# Mutating a minibinder against a bis-MGD-type domain protein

The target was the 4Fe-4S Mo/W bis-MGD-type domain-containing protein from Eubacteriales.

Target sequence: MVRSMKRELTCIVCPMGCDLTAEIENGQVVSVTGNTCPRGAKYAEQECVHPERVLTTTAVTEDGGVLPVRTDSTVPREKLFDCMAEVNRQKVRLPITVGTVIIEHIAGTEANLIAAKNMERGK

Starting binder: PRSLEELLEILKEAFEEGESAKEMIDEIAEMFAKYSPELAEFYREMAEELGDESFTLMSYNMVERLLQ

Predicted complex (target, then binder):
């Protein structure tokens, strides 16, 4: 039997921050309401069916510290745990500057993992 | 007291169900404090800077690393 569900989400495409309602049947968005422009409807469709995220997480540094890291573009939400496994295998060399690429094409995506902060060697 | 394996399972399920690790900040931060007070402070700062989903995922990442 077809399972119908509704998802509420906030549009992040523009400053209006529309409260959207998406109707989903069998993994497909069949309608979107609450958007004030077509981009809000498209955003809801992508979020409900093929959600993508910027990964924001931490990596361990060579001296045992914690470095904030992030991807430089979005990755599929279903790949976030694969991405984190790759991050957790890293020992990041210090010093490092924000934007330095740590992993290219993380988890086989087009995204790179980059340093989110500058960090100096502790000693 | 919860084991790291129990915490990891709870955090993964919270992420998948759309629940937030922010409801567990004190428990998790106190666990990190056993390793270093700086780690616990970093964790609490991230709770204020990140949205619920990102914070829950970061919590999972940090706990998983302690298991390795």
């Amino acid at each position: 039997m077809v399972r119908s569900m509704k998802r509420e989400l906030t549009c992040i495409v523009c400053p209006m921050g529309c409260d959207l309602t998406a109707e989903i049947e069998n993994g497909q968005v069949v309608s979107v309401t609450g958007n004030t422009c077509p981009r809000g409807a498209k955003y809801a469709e992508q979020e409900c069916v093929h959600p993508e995220r910027v990964l924001t997480t931490t990596a361990v540094t060579e001296d045992g510290g914690v470095l904030p890291v992030r991807t430089d573009s979005t990755v599929p939400r279903e790949k976030l745990f694969d991405c984190m496994a790759e991050v957790n295998r890293q020992k990041v060399r210090l010093p490092i500057t924000v934007g330095t690429v740590i992993i290219e094409h993380i988890a086989g995506t087009e995204a790179n993992l980059i340093a989110a902060k500058n960090m100096e060697r502790g000693k | 007291p919860r084991s790291l394996e129990e915490l990891l399972e709870i955090l993964k399920e919270a992420f998948e169900e759309g629940e937030s690790a922010k409801e567990m900040i004190d428990e998790i931060a106190e666990m990190f404090a056993k390793y270093s007070p700086e780690l616990a402070e970093f964790y609490r700062e991230m709770a204020e800077e990140l949205g619920d989903e990102s914070f829950t995922l970061m919590s999972y990442n940090m706990v998983e690393r302690l298991l390795q």

Every structure and effect on binding described here is a model's prediction, presumably a sensible guess but never measured.

## 1. F15V+E53D+M58L+Y60F

This mutant came out far behind the starting binder in the prediction, with no reliable placement on the target. Originally, binder F15 and Y60 flanked target F81, binder M58 covered target strand T56–T58, and binder E53 formed salt bridges with target R53 and R77. The chemically modest swaps may together have spoiled the fit.

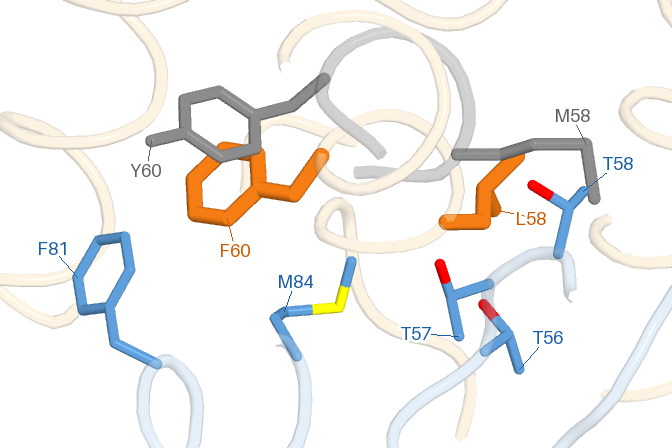
M58L+Y60F beside target T56, T57, T58, F81 and M84, with old side chains gray, new ones orange and target residues blue. Here and below, any dashes link polar atoms that lie close in one sampled model; some don't hold up in repeat predictions, and the text doesn't count them.

## 2. N61E+Q68V

The pair was predicted to be very harmful, leaving the binding mode uncertain. Binder N61, on helix 4, had hydrogen-bonded to target T57, T58 and N88, while the terminal Q68 only grazed the target. Glutamate adds charge and cannot donate hydrogen bonds as asparagine does, making it the likelier culprit.

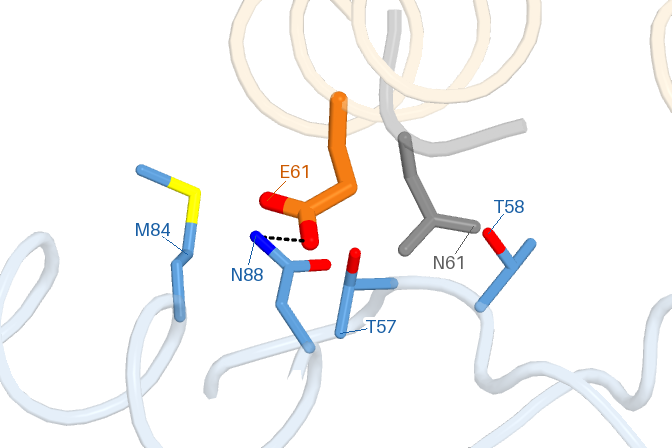
N61E among target T57, T58, M84 and N88.

## 3. S54D

S54D was predicted to be harmless but no improvement, and was not kept. The helix 4 serine had brushed target T56, whereas aspartate formed a salt bridge with target R53. Elsewhere, binder F15 gained contact with target L80 but lost its backbone hydrogen bond to target R77.

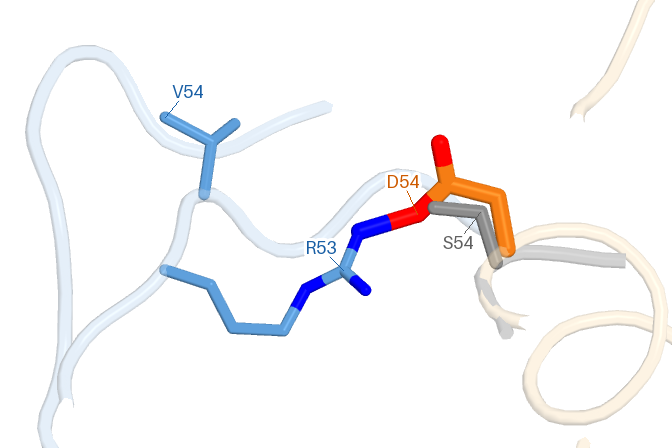
S54D beside target R53 and V54.

## 4. L50Q+L57M+E64Y+Q68T

These mutations fell far behind the parent in the prediction. Binder L57 had nestled against the target's hydrophobic L80, F81 and M84, and methionine lost the M84 contact. Hydrogen bonds from binder E64 to target N88 and from binder N61 to target T58 also disappeared, so the blame may be shared.

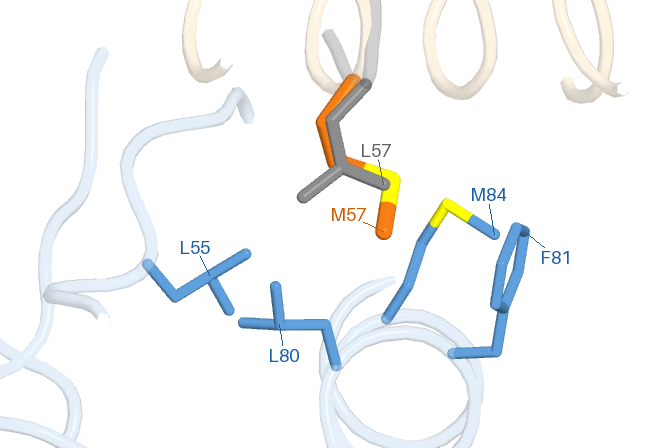
L57M against target L55, L80, F81 and M84.

## 5. K12V+L57M+N61K+R65Q

The prediction put this mutant far behind and could not settle its position. Binder N61 and R65 had both hydrogen-bonded to target T58 and N88. A long, charged lysine at 61 plausibly disrupted that network, though it was not tested alone.

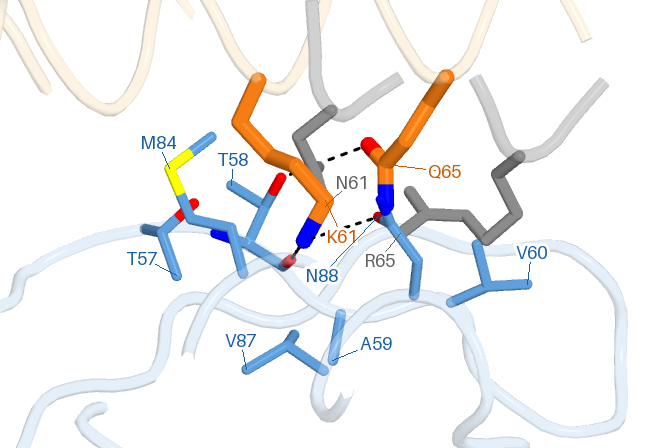
R65Q+N61K near target T57, T58, V60, M84 and N88.

## 6. K12R+M46Q

This pair came out ahead in the prediction and became the parent. On binder helix 1, arginine lay against target F81 as lysine had, while position 46 on helix 3 made no steady contact before or after. Binder F15 picked up target L80, but the contacts do not clearly explain the gain.

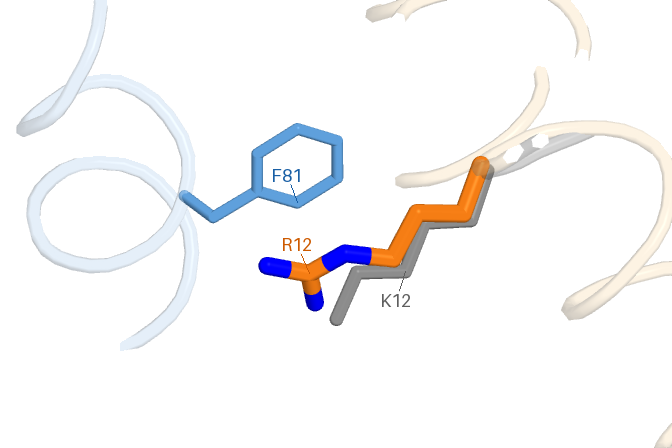
K12R beside target F81.

## 7. F42I+M58Y

Together these were predicted to be very harmful. Binder F42 had covered target T58, V66 and P68, and binder M58 had rested along target T56–T58. Neither replacement held a steady contact, suggesting that these strands need a matching shape as well as hydrophobicity.

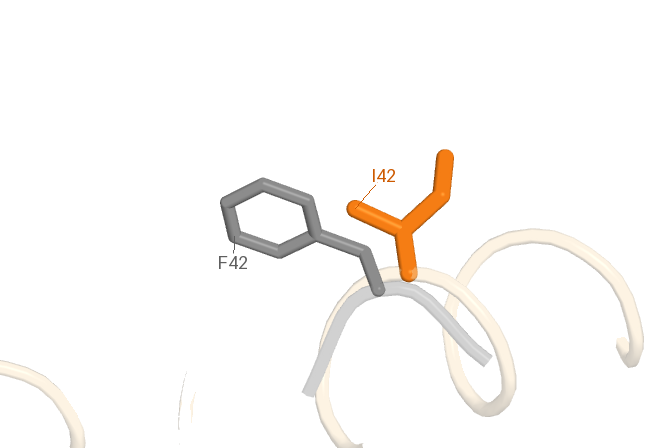
F42I, with the old binder laid onto the new pose and no target residue close enough to draw.

## 8. F15T+E53K+S54Q+M62H

This combination landed far behind in the prediction, without a dependable binding mode. E53K put a positive charge where glutamate had paired with target R53 and R77, and F15T removed a ring from target R77, L80 and F81. Repulsion and lost packing could both have contributed.

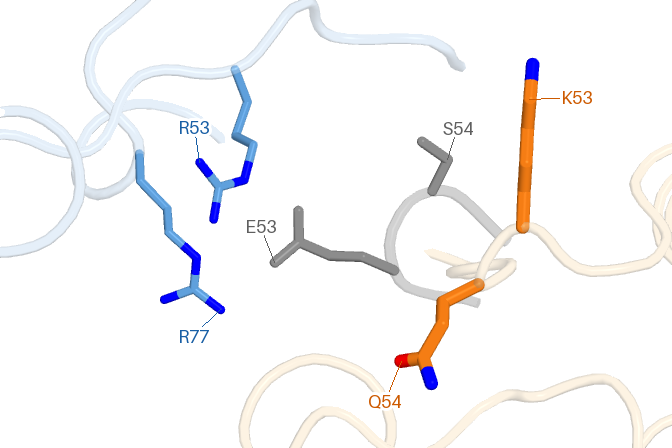
E53K+S54Q laid onto the parent's pose, near target R53 and R77.

## 9. R12I+L39Y+N61S+M62L

The mutant came out far behind the parent in the prediction. The shorter serine at binder position 61 still hydrogen-bonded to target N88, but no longer to T57 or T58. Binder F42, L57 and M58 also lost some packing, suggesting a generally looser interface.

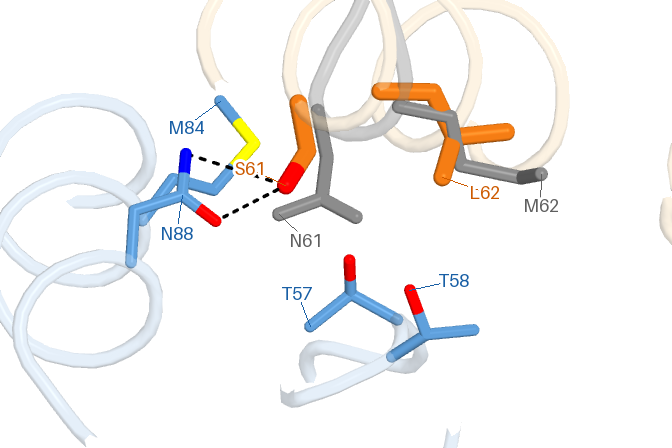
N61S+M62L beside target T57, T58, M84 and N88.

## 10. F42L

F42L was predicted to be helpful and was carried forward. Leucine kept target V66 but gave up T58 and P68. Binder Q46 now reached target P68, and binder N61 traded its hydrogen bonding with target T58 for a bond to the backbone of target M84. The smaller side chain may have let its neighbors settle differently.

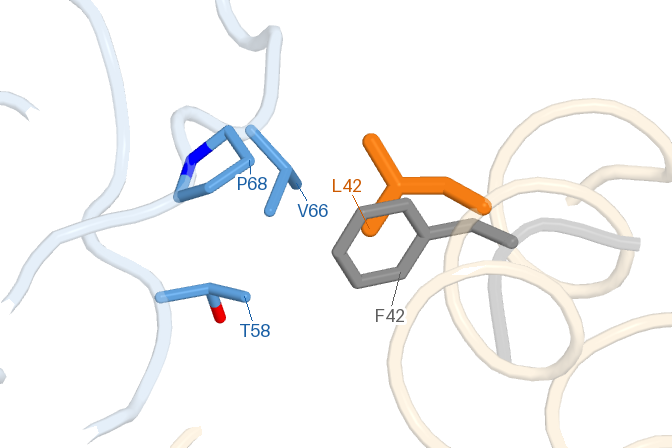
F42L near target T58, V66 and P68.

## 11. F15H+E53I+N61E+E64R

These changes were predicted to be very harmful, and no convincing complex emerged. They removed the binder's charge partner for target R53 and R77, made the ring beside target F81 more polar, and again put glutamate in place of the hydrogen-bonding N61. Any of these could have mattered.

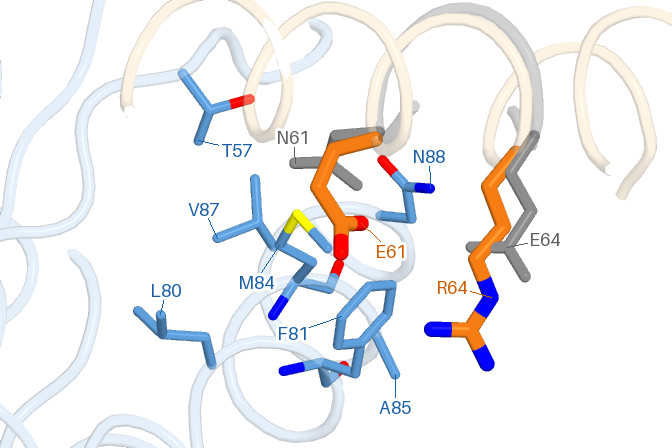
N61E+E64R laid onto the parent's pose, near target T57, F81, M84 and N88.

## 12. L42Q+M58H

This pair finished far behind in the prediction. Binder L42 had leaned on target V66, and binder M58 on target T57 and T58. Neither polar replacement kept steady contact, consistent with a preference for nonpolar partners here.

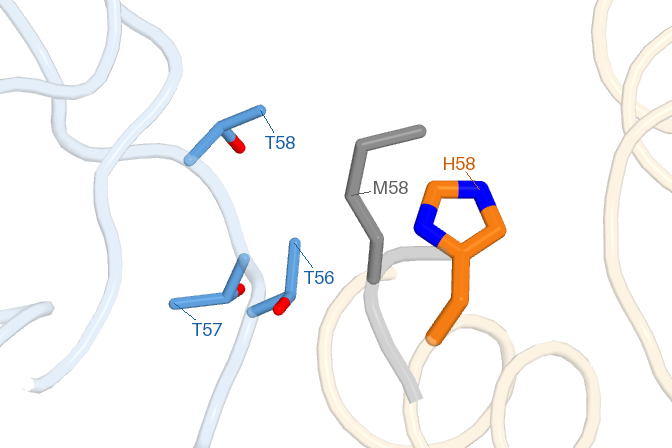
M58H beside target T56, T57 and T58.

## 13. L39F+S54D

The prediction placed this mutant far behind the parent. Both sites gained contacts: binder F39 pressed against target V66, and binder D54 formed a salt bridge with target R53. Losses elsewhere may have outweighed these, as binder Q46 left target P68, binder L57 left target F81, and binder N61 lost its bond to target M84.

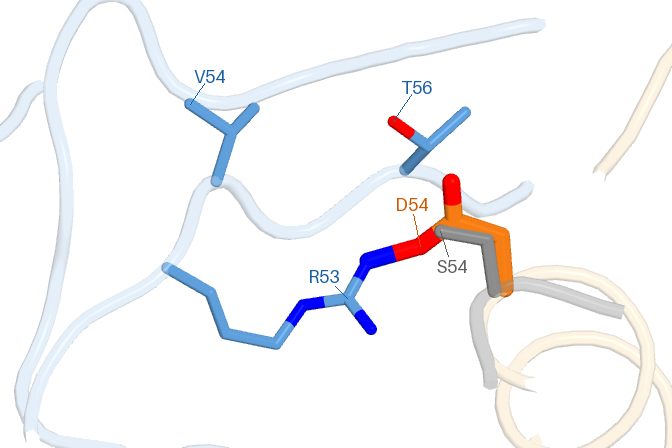
S54D near target R53, V54 and T56.

## 14. S54D

Alone on this parent, S54D was predicted to be very harmful. Aspartate only skimmed target V54 and T56, with no salt bridge, while binder Q46, N61 and M62 lost contacts. It had been neutral in the starting binder, so its effect apparently depended on the background. It may also explain the previous mutant's result.

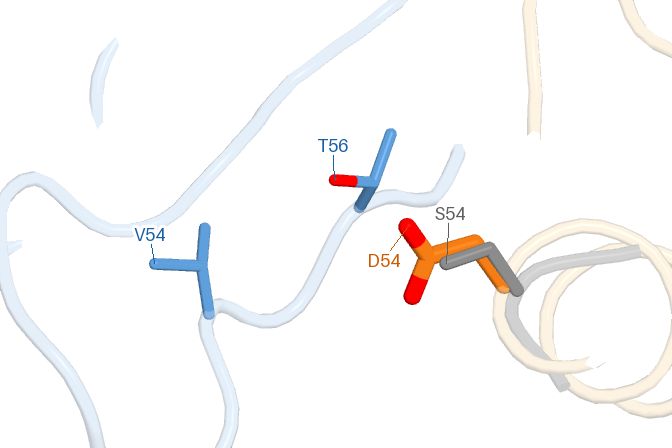
S54D near target V54 and T56, with the old binder laid onto the new pose.

## 15. L42F+Q46V+N61R+R65M

This set came out far behind in the prediction, its placement unresolved. Bulky arginine replaced the binder's compact N61, and methionine could not reproduce binder R65's hydrogen bonds to target T58 and N88. Damage to that polar network is a plausible cause.

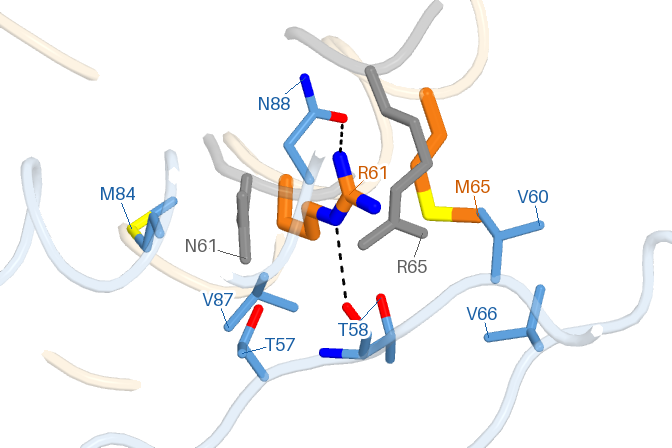
N61R+R65M among target T57, T58, V60, M84 and N88.

## 16. P37E+L39F+E64T+R65Q

The combination was predicted to be helpful and became the parent. Binder F39 packed against target V66, which leucine had only grazed, and binder Q65 preserved arginine's hydrogen bonds to target T58 and N88. The binder's unchanged E38 newly met target G65 and bonded to the V66 backbone, while binder positions 37 and 64 made little or no contact. Closer engagement of helix 3 may explain the gain, but no single mutation can be credited.

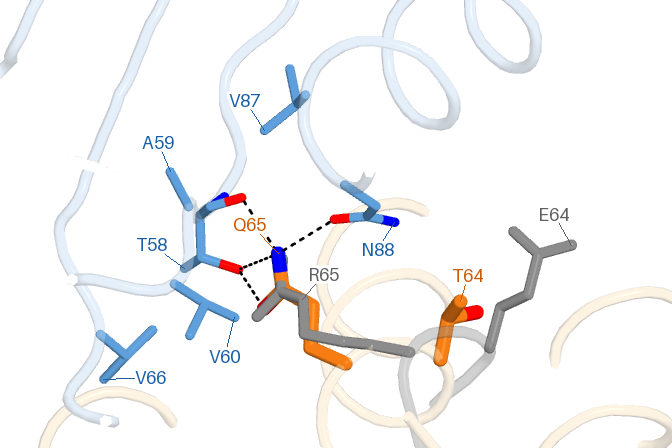
R65Q+E64T near target T58, V60, V66 and N88.

## 17. E38S+L57F

This mutant came out about level in the prediction and was not kept. Binder F57 retained target L80, F81 and M84 and added L55, while binder S38 lost glutamate's bond to the target V66 backbone. The effects may have canceled.

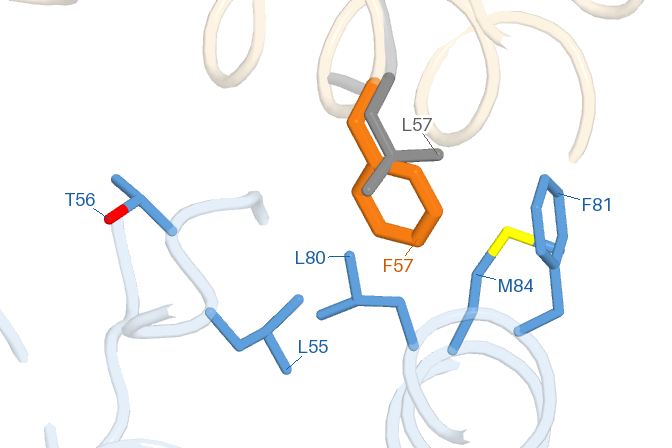
L57F against target L55, T56, L80, F81 and M84.

## 18. R2P+F15Y+F39W+T64A

These mutations were predicted to be harmless, without a clear gain, so the parent stayed. Binder Y15 hydrogen-bonded to target R77, and binder W39 reached target V60 and bonded to the G64 backbone. Binder E38 lost its hold on target V66, possibly offsetting those additions.

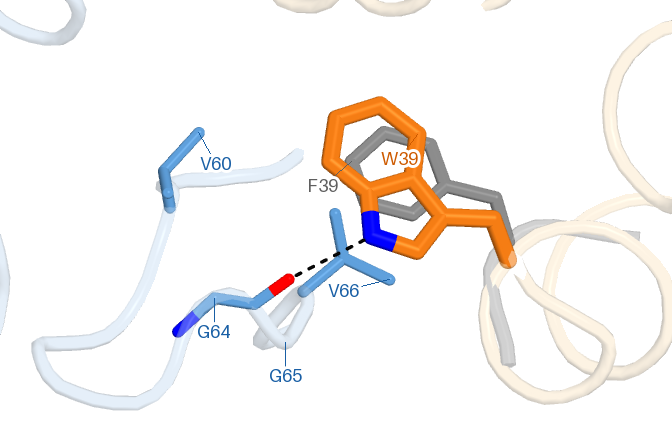
F39W beside target V60, G64, G65 and V66.

## What the predictions favor

The best design carried K12R+P37E+L39F+F42L+M46Q+E64T+R65Q. It came out far ahead of the start in the prediction, with a confidently modelled interface.

Final binder: PRSLEELLEILREAFEEGESAKEMIDEIAEMFAKYSEEFAELYREQAEELGDESFTLMSYNMVTQLLQ

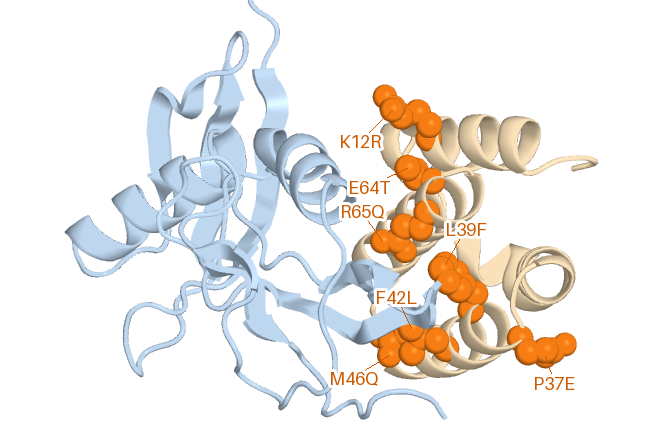
The final complex, with the target pale blue, the binder pale orange and side chains that differ from the start as orange spheres.

The predictions favor a polar center on binder helix 4, facing target T57, T58 and N88: asparagine at 61 and a hydrogen-bonding glutamine or arginine at 65. Every mutant that replaced N61 fell far behind, although each also carried other mutations.

Around that center, they favor hydrophobic cover. Binder F15, L57 and Y60 met the target helix around F81, with tyrosine at 15 and phenylalanine at 57 tolerated in combinations. Binder M58 lay along target T56–T58. Near target V66, the binder did best with leucine at 42, alongside an aromatic at 39 and the backbone-bonding E38. At the edge, binder E53 supplied a negative charge for target R53 and R77.

The predictions argue against losing that charge, placing polar residues at binder positions 42 and 58, or adding aspartate at 54, where even a new salt bridge brought no predicted gain.